# Mutating a minibinder against a Xanthomonadales FAD/NAD(P)-binding domain-containing protein

A tryptophan on a glutamate-rich helix marked the binding site on this target, next to strands and a loop rich in arginine. All structures and outcomes here were computed by a model, and none was tested experimentally.

Target sequence: MGGGRVDVVVIGGGPAGLTAGIYLGRFLRSVVVLDAGNSRARYIPASHNCPGFPHGIAGEELLERLREQAEEFGATLVRARADGLEQVAGGFEVAAGGTSWRASKVILATGLADRLPDEPWAEEAIACGALRLCAVCDAFEARDGRVALMGPAAGLAGHARFLRGYTAQLAAIPTDRNLELDEVDGMRALGVEVFAHGGTMGFDGRRCRWRAADGRVSAFDTVYPYLGYEGRNALVADWGLEAGEEGELKVDRYQQTARPGLYAIGDVVSGLNQISVAVGQAAIAATHAHNSLPFVPRT

Starting binder: SRVEEWKRRMLERIQRAMREAGEDDPEAREMYLRLLQMLNNLNEDDEPFYSDDYDGDDFWTGSPISKLFRFLYEFRQRFVRRR

Predicted structure:
């Protein structure tokens, strides 16, 4: 599909963006969903907290079902990376892959990029569950296993407390030297093994292993890296929109940014980074966008 | 066996990377065939395993499995992420 004029362009083809496409299509609005194919949901081997799937669902299967649903109701799905967004008279212009789209409204659903260990094996470790990015999503499946968390001292004790609710075999691996003695003591009082800074992480094809500076090796069933993330807001970075420290955008209760007609939904927005939240935000944004478009009676 | 199951899982991941790269790129296809050869040449001496006592400097950098992961990473950087 080449460029053109539509009511709404949705930028991002994750669960948030596809759900917005479903709603807008069912509102009989013209909608294009631009999908670069880089949704964070691809990292989910099985989601067990997505409503409607009592036995879980793989992230890629969820995305396939959402694409089918969006197309069924008239959304146009375009595999392209948006590389420009401009406000123009009467709306917006979105550049993608040598074409452009004009829209009255834009819904930004570009998600986030997790900061992963800088290792060539990281994707393979994620695929098999040895490295996991979301304890809220899957700590239940790691219960009673030998688990490590790793990350900067800031927040480490809080993350350890959360994970200690799932396993007695928990190690905390600081990535800097900033842990205070009382934080170490507190984690140890909870039964958390606190490692010294200065080791290296490896992956043997099944489990991650930590080699301490003294050469001692520990193997883990699961590692949770708390290395942060970056909101994918590059398209609007120069727009002066309010954003958090990780680049996540601030929106009002209708998911609209400070720019009228520009919405943001899903993991690019401040808040809880969960599929259930993202699809709820999509419903809110799509409905508000629809109601703010000119009335066109059915003919 | 565990090795056979692991190789099957890795084959699926290599095949997915090739589909994402696009079948029309002859350089990608050449590297893909090399990946398949590397995977097929793994044997029980190379099987993923772990022991509390194993510290394996060769394991981290020089093992056939670590070389496979590095080559697959380079494949993705070159043909999947840079399209």
């Amino acid at each position: 599909m080449g460029g053109g004029r539509v009511d709404v362009v949705v930028i991002g083809g994750g669960p948030a963006g596809l759900t917005a496409g479903i709603y807008l299509g069912r509102f009989l609005r013209s909608v294009v969903v631009l999908d670069a194919g880089n949704s964070r949901a691809r990292y989910i081997p099985a989601s067990h907290n997505c409503p409607g799937f009592p036995h879980g669902i793989a992230g890629e299967e969820l995305l396939e079902r959402l694409r089918e649903q969006a197309e069924e109701f008239g959304a146009t799905l375009v595999r392209a990376r948006a590389d420009g967004l401009e406000q123009v008279a009467g709306g917006f212009e979105v550049a993608a892959g040598g074409t452009s789209w004009r829209a009255s409204k834009v819904i930004l659903a570009t998600g986030l990029a997790d900061r992963l260990p800088d290792e060539p094996w990281a994707e393979e470790a994620i695929a098999c569950g040895a490295l996991r990015l979301c304890a809220v999503c899957d700590a239940f499946e790691a219960r009673d296993g030998r688990v490590a968390l790793m990350g900067p001292a800031a927040g480490l004790a809080g993350h350890a407390r959360f994970l200690r609710g799932y396993t007695a075999q928990l190690a905390a691996i600081p990535t800097d030297r900033n842990l205070e003695l009382d934080e170490v003591d507190g984690m140890r009082a909870l039964g958390v093994e606190v490692f010294a800074h200065g080791g290296t992480m490896g992956f043997d094809g099944r489990r991650c292993r930590w080699r301490a500076a003294d050469g001692r090796v520990s193997a883990f069933d699961t590692v949770y890296p708390y290395l942060g993330y970056e909101g994918r807001n590059a398209l609007v970075a120069d727009w002066g929109l309010e954003a958090g420290e990780e680049g996540e955008l601030k929106v009002d209760r209708y998911q609209q940014t400070a720019r009228p007609g520009l919405y943001a939904i899903g993991d690019v927005v401040s808040g809880l980074n969960q599929i259930s939240v993202a699809v709820g935000q999509a419903a809110i944004a799509a409905t508000h966008a629809h109601n703010s478009l000119p009335f066109v009676p059915r003919t | 066996s565990r090795v056979e199951e692991w190789k099957r899982r890795m084959l699926e991941r290599i095949q997915r990377a090739m589909r994402e790269a696009g079948e029309d790129d002859p350089e990608a296809r050449e590297m893909y065939l090399r990946l398949l050869q590397m995977l097929n040449n793994l044997n029980e001496d190379d099987e993923p395993f772990y022991s509390d006592d194993y510290d394996g400097d060769d394991f981290w950098t020089g093992s056939p499995i670590s070389k496979l992961f590095r080559f697959l990473y380079e494949f993705r950087q070159r043909f999947v992420r840079r399209r």

The starting binder served as the first baseline. Its helices 1 and 5 met the target helix bearing W121, while helices 3 and 4 lay along target residues M201 to R211. Below, positions up to 83 are the binder's unless marked otherwise, and higher ones are the target's.

## Y50Q and Y54F

Y to Q at position 50 with Y to F at position 54 gave a large predicted loss. Y50 had rested on target D204 and R206, while Y54 grazed R209 and V217. The variant could not be placed reliably, leaving the cause unresolved.

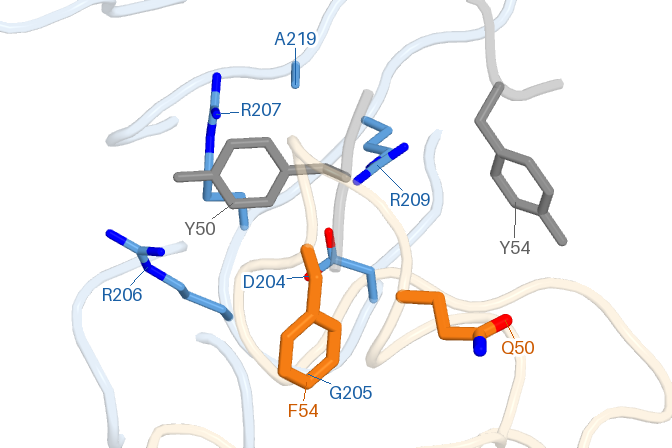
Y50Q and Y54F overlaid on the baseline pose near target D204, R206 and R209, with old side chains gray, new ones orange and target residues blue. The close-ups each come from a single predicted structure, whose polar contacts are dashed; some don't hold up in repeat predictions, and the text doesn't count them.

## W6L and Y73F

With W to L at position 6 and Y to F at position 73, predicted affinity was lower. W6 had hydrogen-bonded to the backbone of target G205, and Y73 had leaned on P120. Leucine lacks both the ring and its donor, but no dependable pose showed whether either mattered.

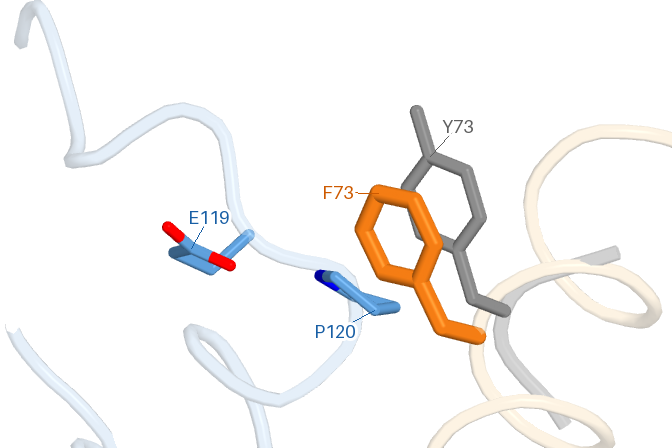
Y73F overlaid on the baseline pose beside target E119 and P120.

## P48N and F59K

P to N at position 48 plus F to K at position 59 greatly underperformed in silico. P48 had touched target D204, and F59 had covered F203, D204 and R209. The new pose was uncertain, although lysine beside R209 might replace packing with repulsion.

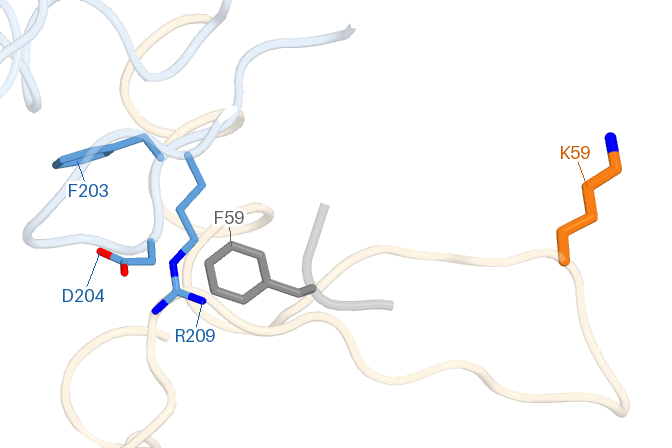
F59K overlaid on the baseline pose near target F203, D204 and R209.

## Y54F and R83Q

Y to F at position 54 with R to Q at position 83 was expected to reduce affinity sharply. Loop residue Y54 had only brushed the target, R83 had no lasting contact, and no clear pose emerged. Both variants carrying F54 fared badly, suggesting a role for the tyrosine hydroxyl that the contacts did not explain.

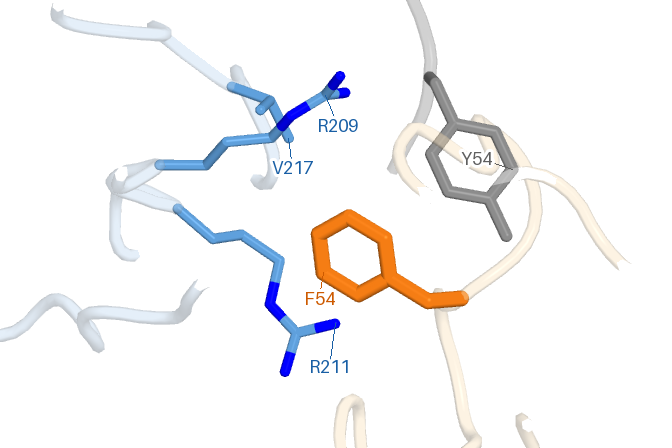
Y54F overlaid on the baseline pose near target R209, R211 and V217.

## R9F and Y50F

R to F at position 9 with Y to F at position 50 brought a large predicted gain and became the baseline. In helix 1, R9 had lacked a steady partner, whereas F9 lay against target A127 and C128. F50 gave up the tyrosine's contacts with D204 and R206, and F59 picked up G202. New hydrophobic packing by F9 was a plausible cause, though neither mutation was tried alone.

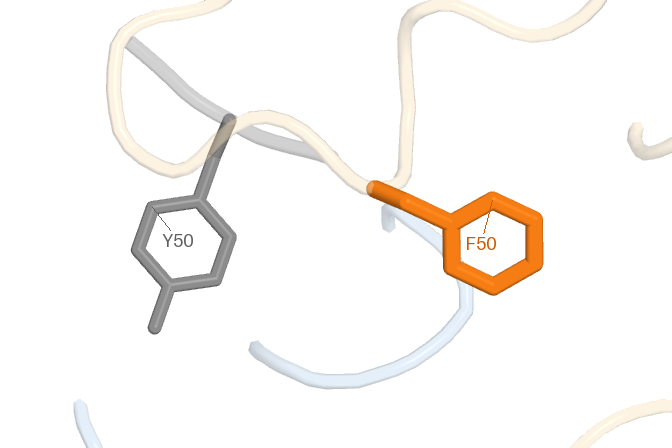
Y50F with the old binder overlaid on the new pose and no target residue near enough to draw.

## F59Y and F69M

The variant with F to Y at position 59 and F to M at position 69 underperformed in silico. Residue 59 exchanged target G202 and R209 for D204. In helix 5, M69 kept W121 and F203 but lost E124 and G205. Either loss of packing could have been responsible.

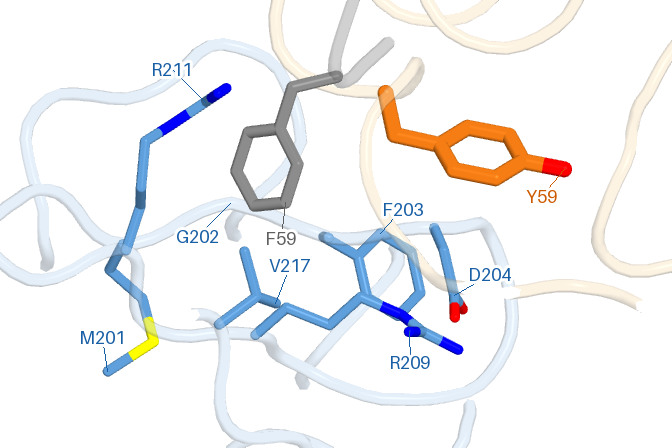
F59Y among target G202, D204 and R209.

## D52K and D55L

Predicted affinity was far lower after D to K at position 52 and D to L at position 55. Of these loop aspartates, only D52 had reached the target, lightly, at R209. No reliable pose resulted, but making the loop more positive probably suited the nearby arginines poorly.

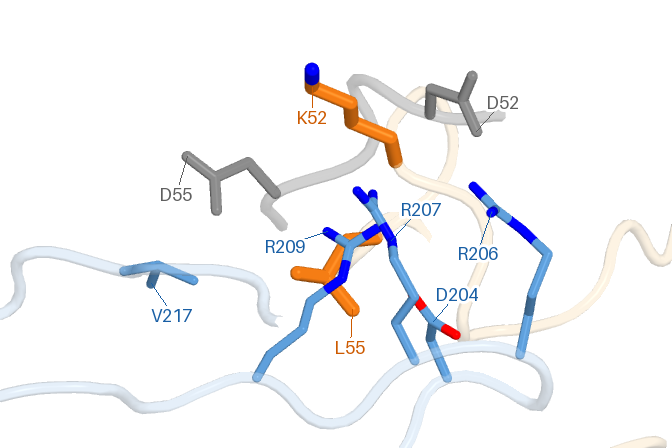
D52K and D55L overlaid on the baseline pose near target R206, R207 and R209.

## R13K and F69H

R to K at position 13 with F to H at position 69 produced a large predicted loss. R13 had formed salt bridges with target E123 and E124, and F69 had nestled against W121 and F203. With the pose unresolved, lysine's shorter reach and histidine's polarity both remained possible causes.

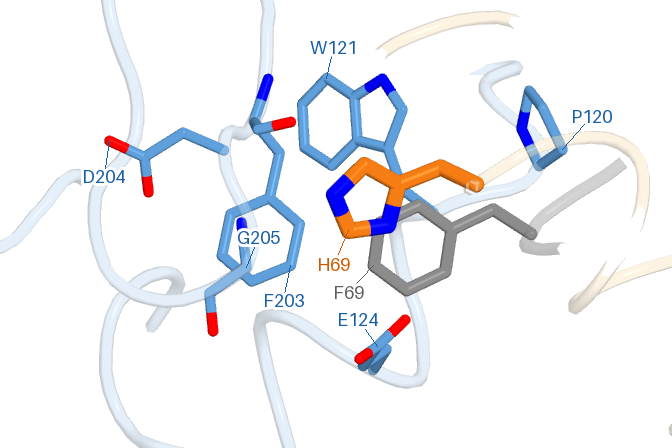
F69H near target W121, E124 and F203.

## R13V and Y73R

Combining R to V at position 13 and Y to R at position 73 was expected to reduce affinity greatly. Valine could not keep R13's salt bridges, and arginine replaced the ring that had covered target P120. Either might explain why the variant found no convincing placement.

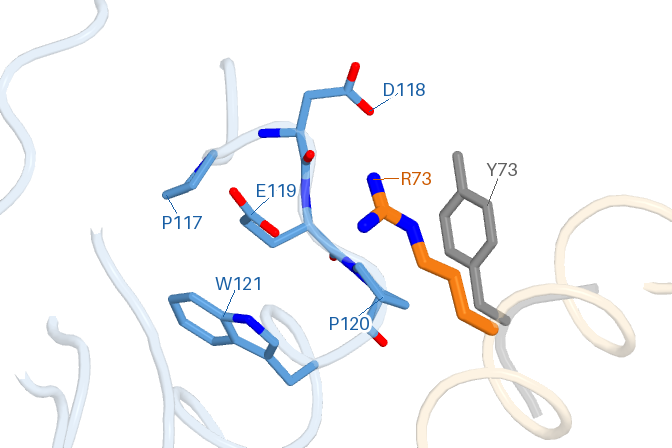
Y73R overlaid on the baseline pose near target E119, P120 and W121.

## D57E and R81Y

D to E at position 57 with R to Y at position 81 outperformed the baseline in silico, and both were carried forward. D57 had only grazed target R211, but the longer E57 formed a salt bridge. Y81 replaced a salt bridge to E123 with a hydrogen bond and removed a positive charge near target R42, perhaps easing repulsion. Elsewhere, D52 paired with R207 and W60 reached V217, while R13 lost its bridge to E123.

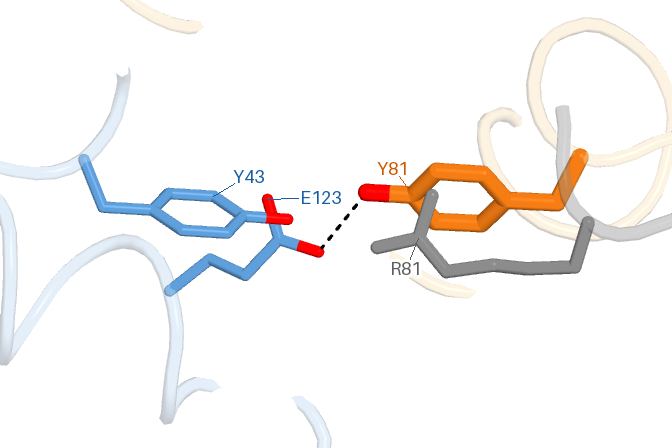
R81Y beside target Y43 and E123.

## W60E and L72K

A large predicted loss followed W to E at position 60 and L to K at position 72. W60 had spread across the target strands, including G202, R209, W210 and R211, where the glutamate held nothing steadily. K72 turned a glancing contact with E124 into a salt bridge, but the binder shifted, and S51, D52 and E57 lost their polar links. The added pairing apparently could not make up for the missing indole.

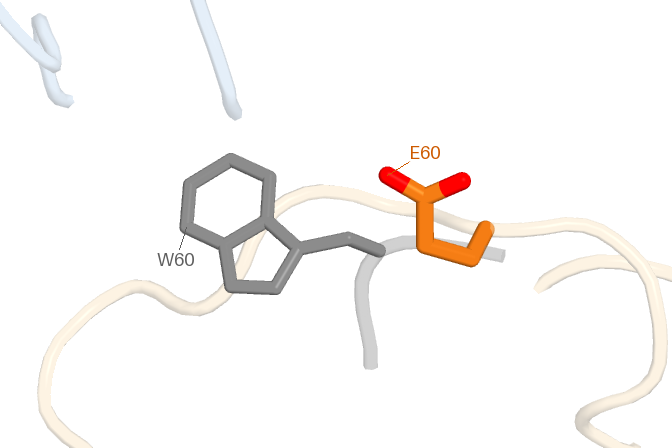
W60E with the old binder overlaid on the new pose and no target residue within drawing range.

## F50Q and W60T

F to Q at position 50 with W to T at position 60 lowered predicted affinity. Q50 lost only faint contacts with target D204 and R209, whereas the tryptophan's broad footprint shrank to a light touch on G202. This again suggested that the strands favored a large ring.

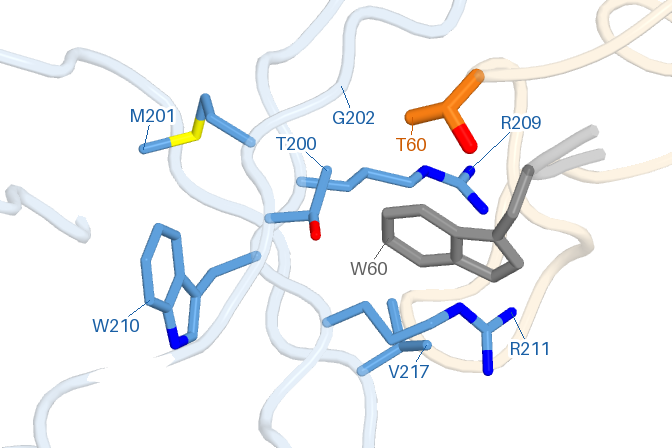
W60T facing target G202, R209, W210 and R211.

## R34E and F69I

R to E at position 34 with F to I at position 69 left predicted affinity about the same, and the baseline stood. Residue 34 had no steady target contact in either form. I69 lost E124 but retained W121 and F203, so a nonaromatic hydrophobe seemed sufficient. Methionine had kept the same partners, casting some suspicion on Y59 in that earlier variant.

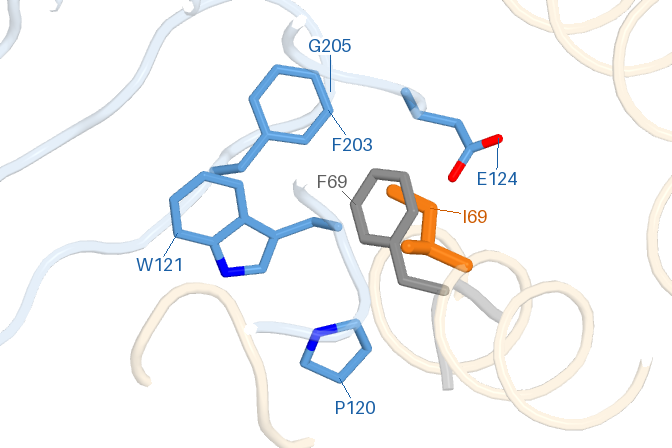
F69I near target W121, E124 and F203.

## W6F and N41D

W to F at position 6 with N to D at position 41 was expected to enhance affinity, and this variant became the baseline. W6 had rested on target G205, while F6 also reached D204; residue 41 stayed out of contact. R2 gained a salt bridge to D204, and F9 traded A127 for F203 and G205. The smaller ring may have let helix 1 settle against the target loop.

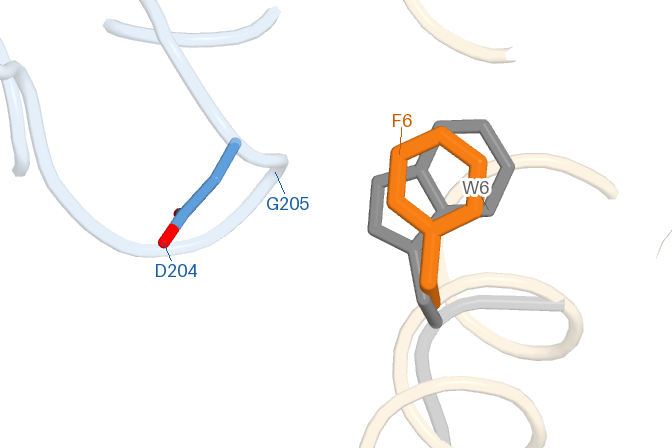
W6F beside target D204 and G205.

## F69S and R76Y

F to S at position 69 plus R to Y at position 76 underperformed badly in silico. Helix 5 gave up both its hydrophobe against target W121 and F203 and the charge that had paired with E123 and E124. No trustworthy pose emerged, and the two effects could not be separated.

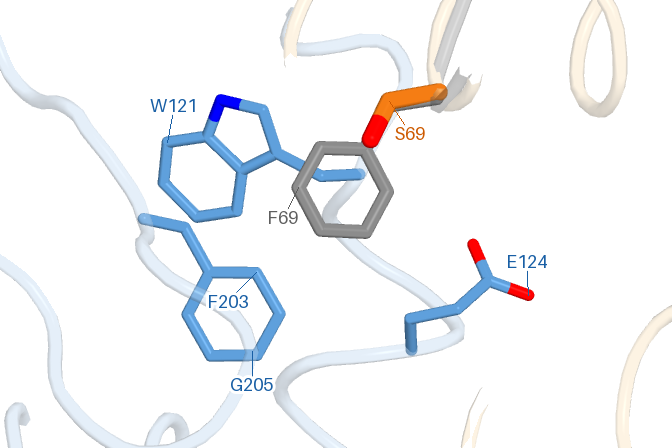
F69S overlaid on the baseline pose near target W121, E124 and F203.

## D52A and Y73F

D to A at position 52 with Y to F at position 73 made little predicted difference and was not kept. A52 lost the bridge to target R207 but also removed a like charge near D204, effects that may have cancelled. F73 still covered P120, so that hydroxyl appeared dispensable.

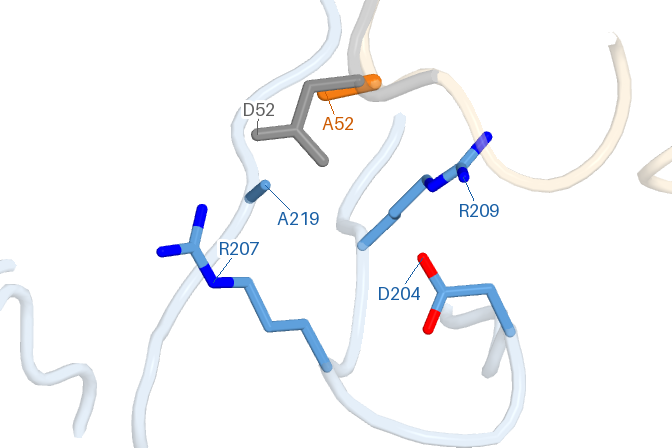
D52A near target D204, R207, R209 and A219.

## E5R and R70E

After E to R at position 5 and R to E at position 70, predicted affinity was essentially level, so the baseline remained. R5 put a like charge near target R206, which E5 had brushed, and R2 lost both its bridge to D204 and its own proximity to R206. Residue 70 touched P120 with either charge.

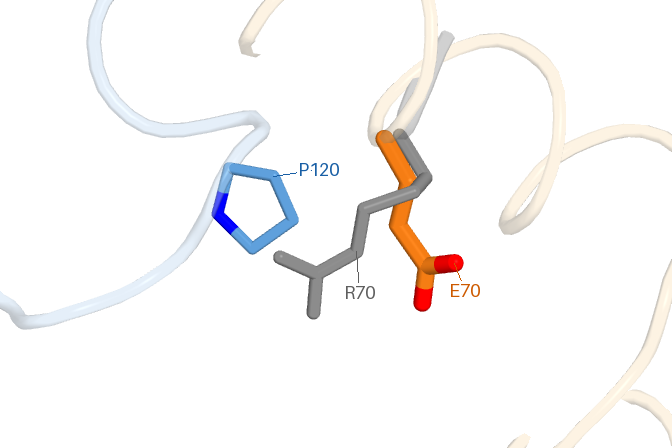
R70E beside target P120.

## The resulting design

The best design was the variant that introduced F6 and D41, which also carried F9, F50, E57 and Y81. Its predicted affinity was far higher than the start's, and its interface was modelled with confidence.

Final binder: SRVEEFKRFMLERIQRAMREAGEDDPEAREMYLRLLQMLNDLNEDDEPFFSDDYDGEDFWTGSPISKLFRFLYEFRQRFVYRR

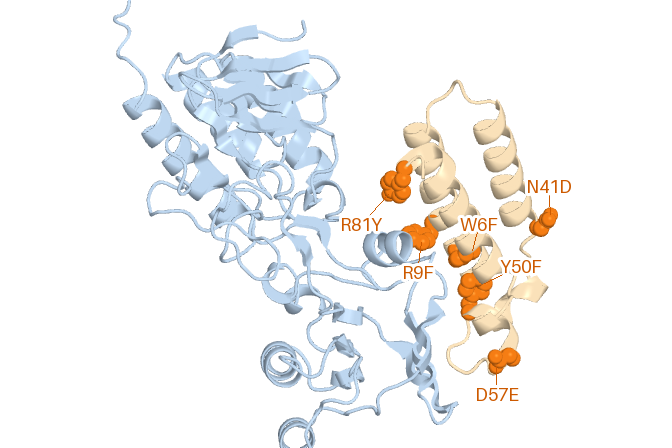
The final complex, with the target pale blue, the binder pale orange and side chains that differ from the start as orange spheres.

## What the predictions favored

Because mutations came in pairs, preferences at single positions remained inferences. The predictions favored a broad aromatic at binder position 60 across the target strands, phenylalanine beside it at 59, and phenylalanines at 6 and 9 near target G205. Position 69 suited phenylalanine or isoleucine against W121 and F203, and position 73 suited tyrosine or phenylalanine on P120.

Around this packing, they favored arginines at 13 and 76 facing the target's acidic helix, glutamate at 57 reaching R211, and tyrosine at 81 beside E123. The mutations to avoid, judging by the predicted losses, were polar or charged replacements at 59, 60 and 69, lysine at 52 near the target's arginines, and removal of the Y54 hydroxyl.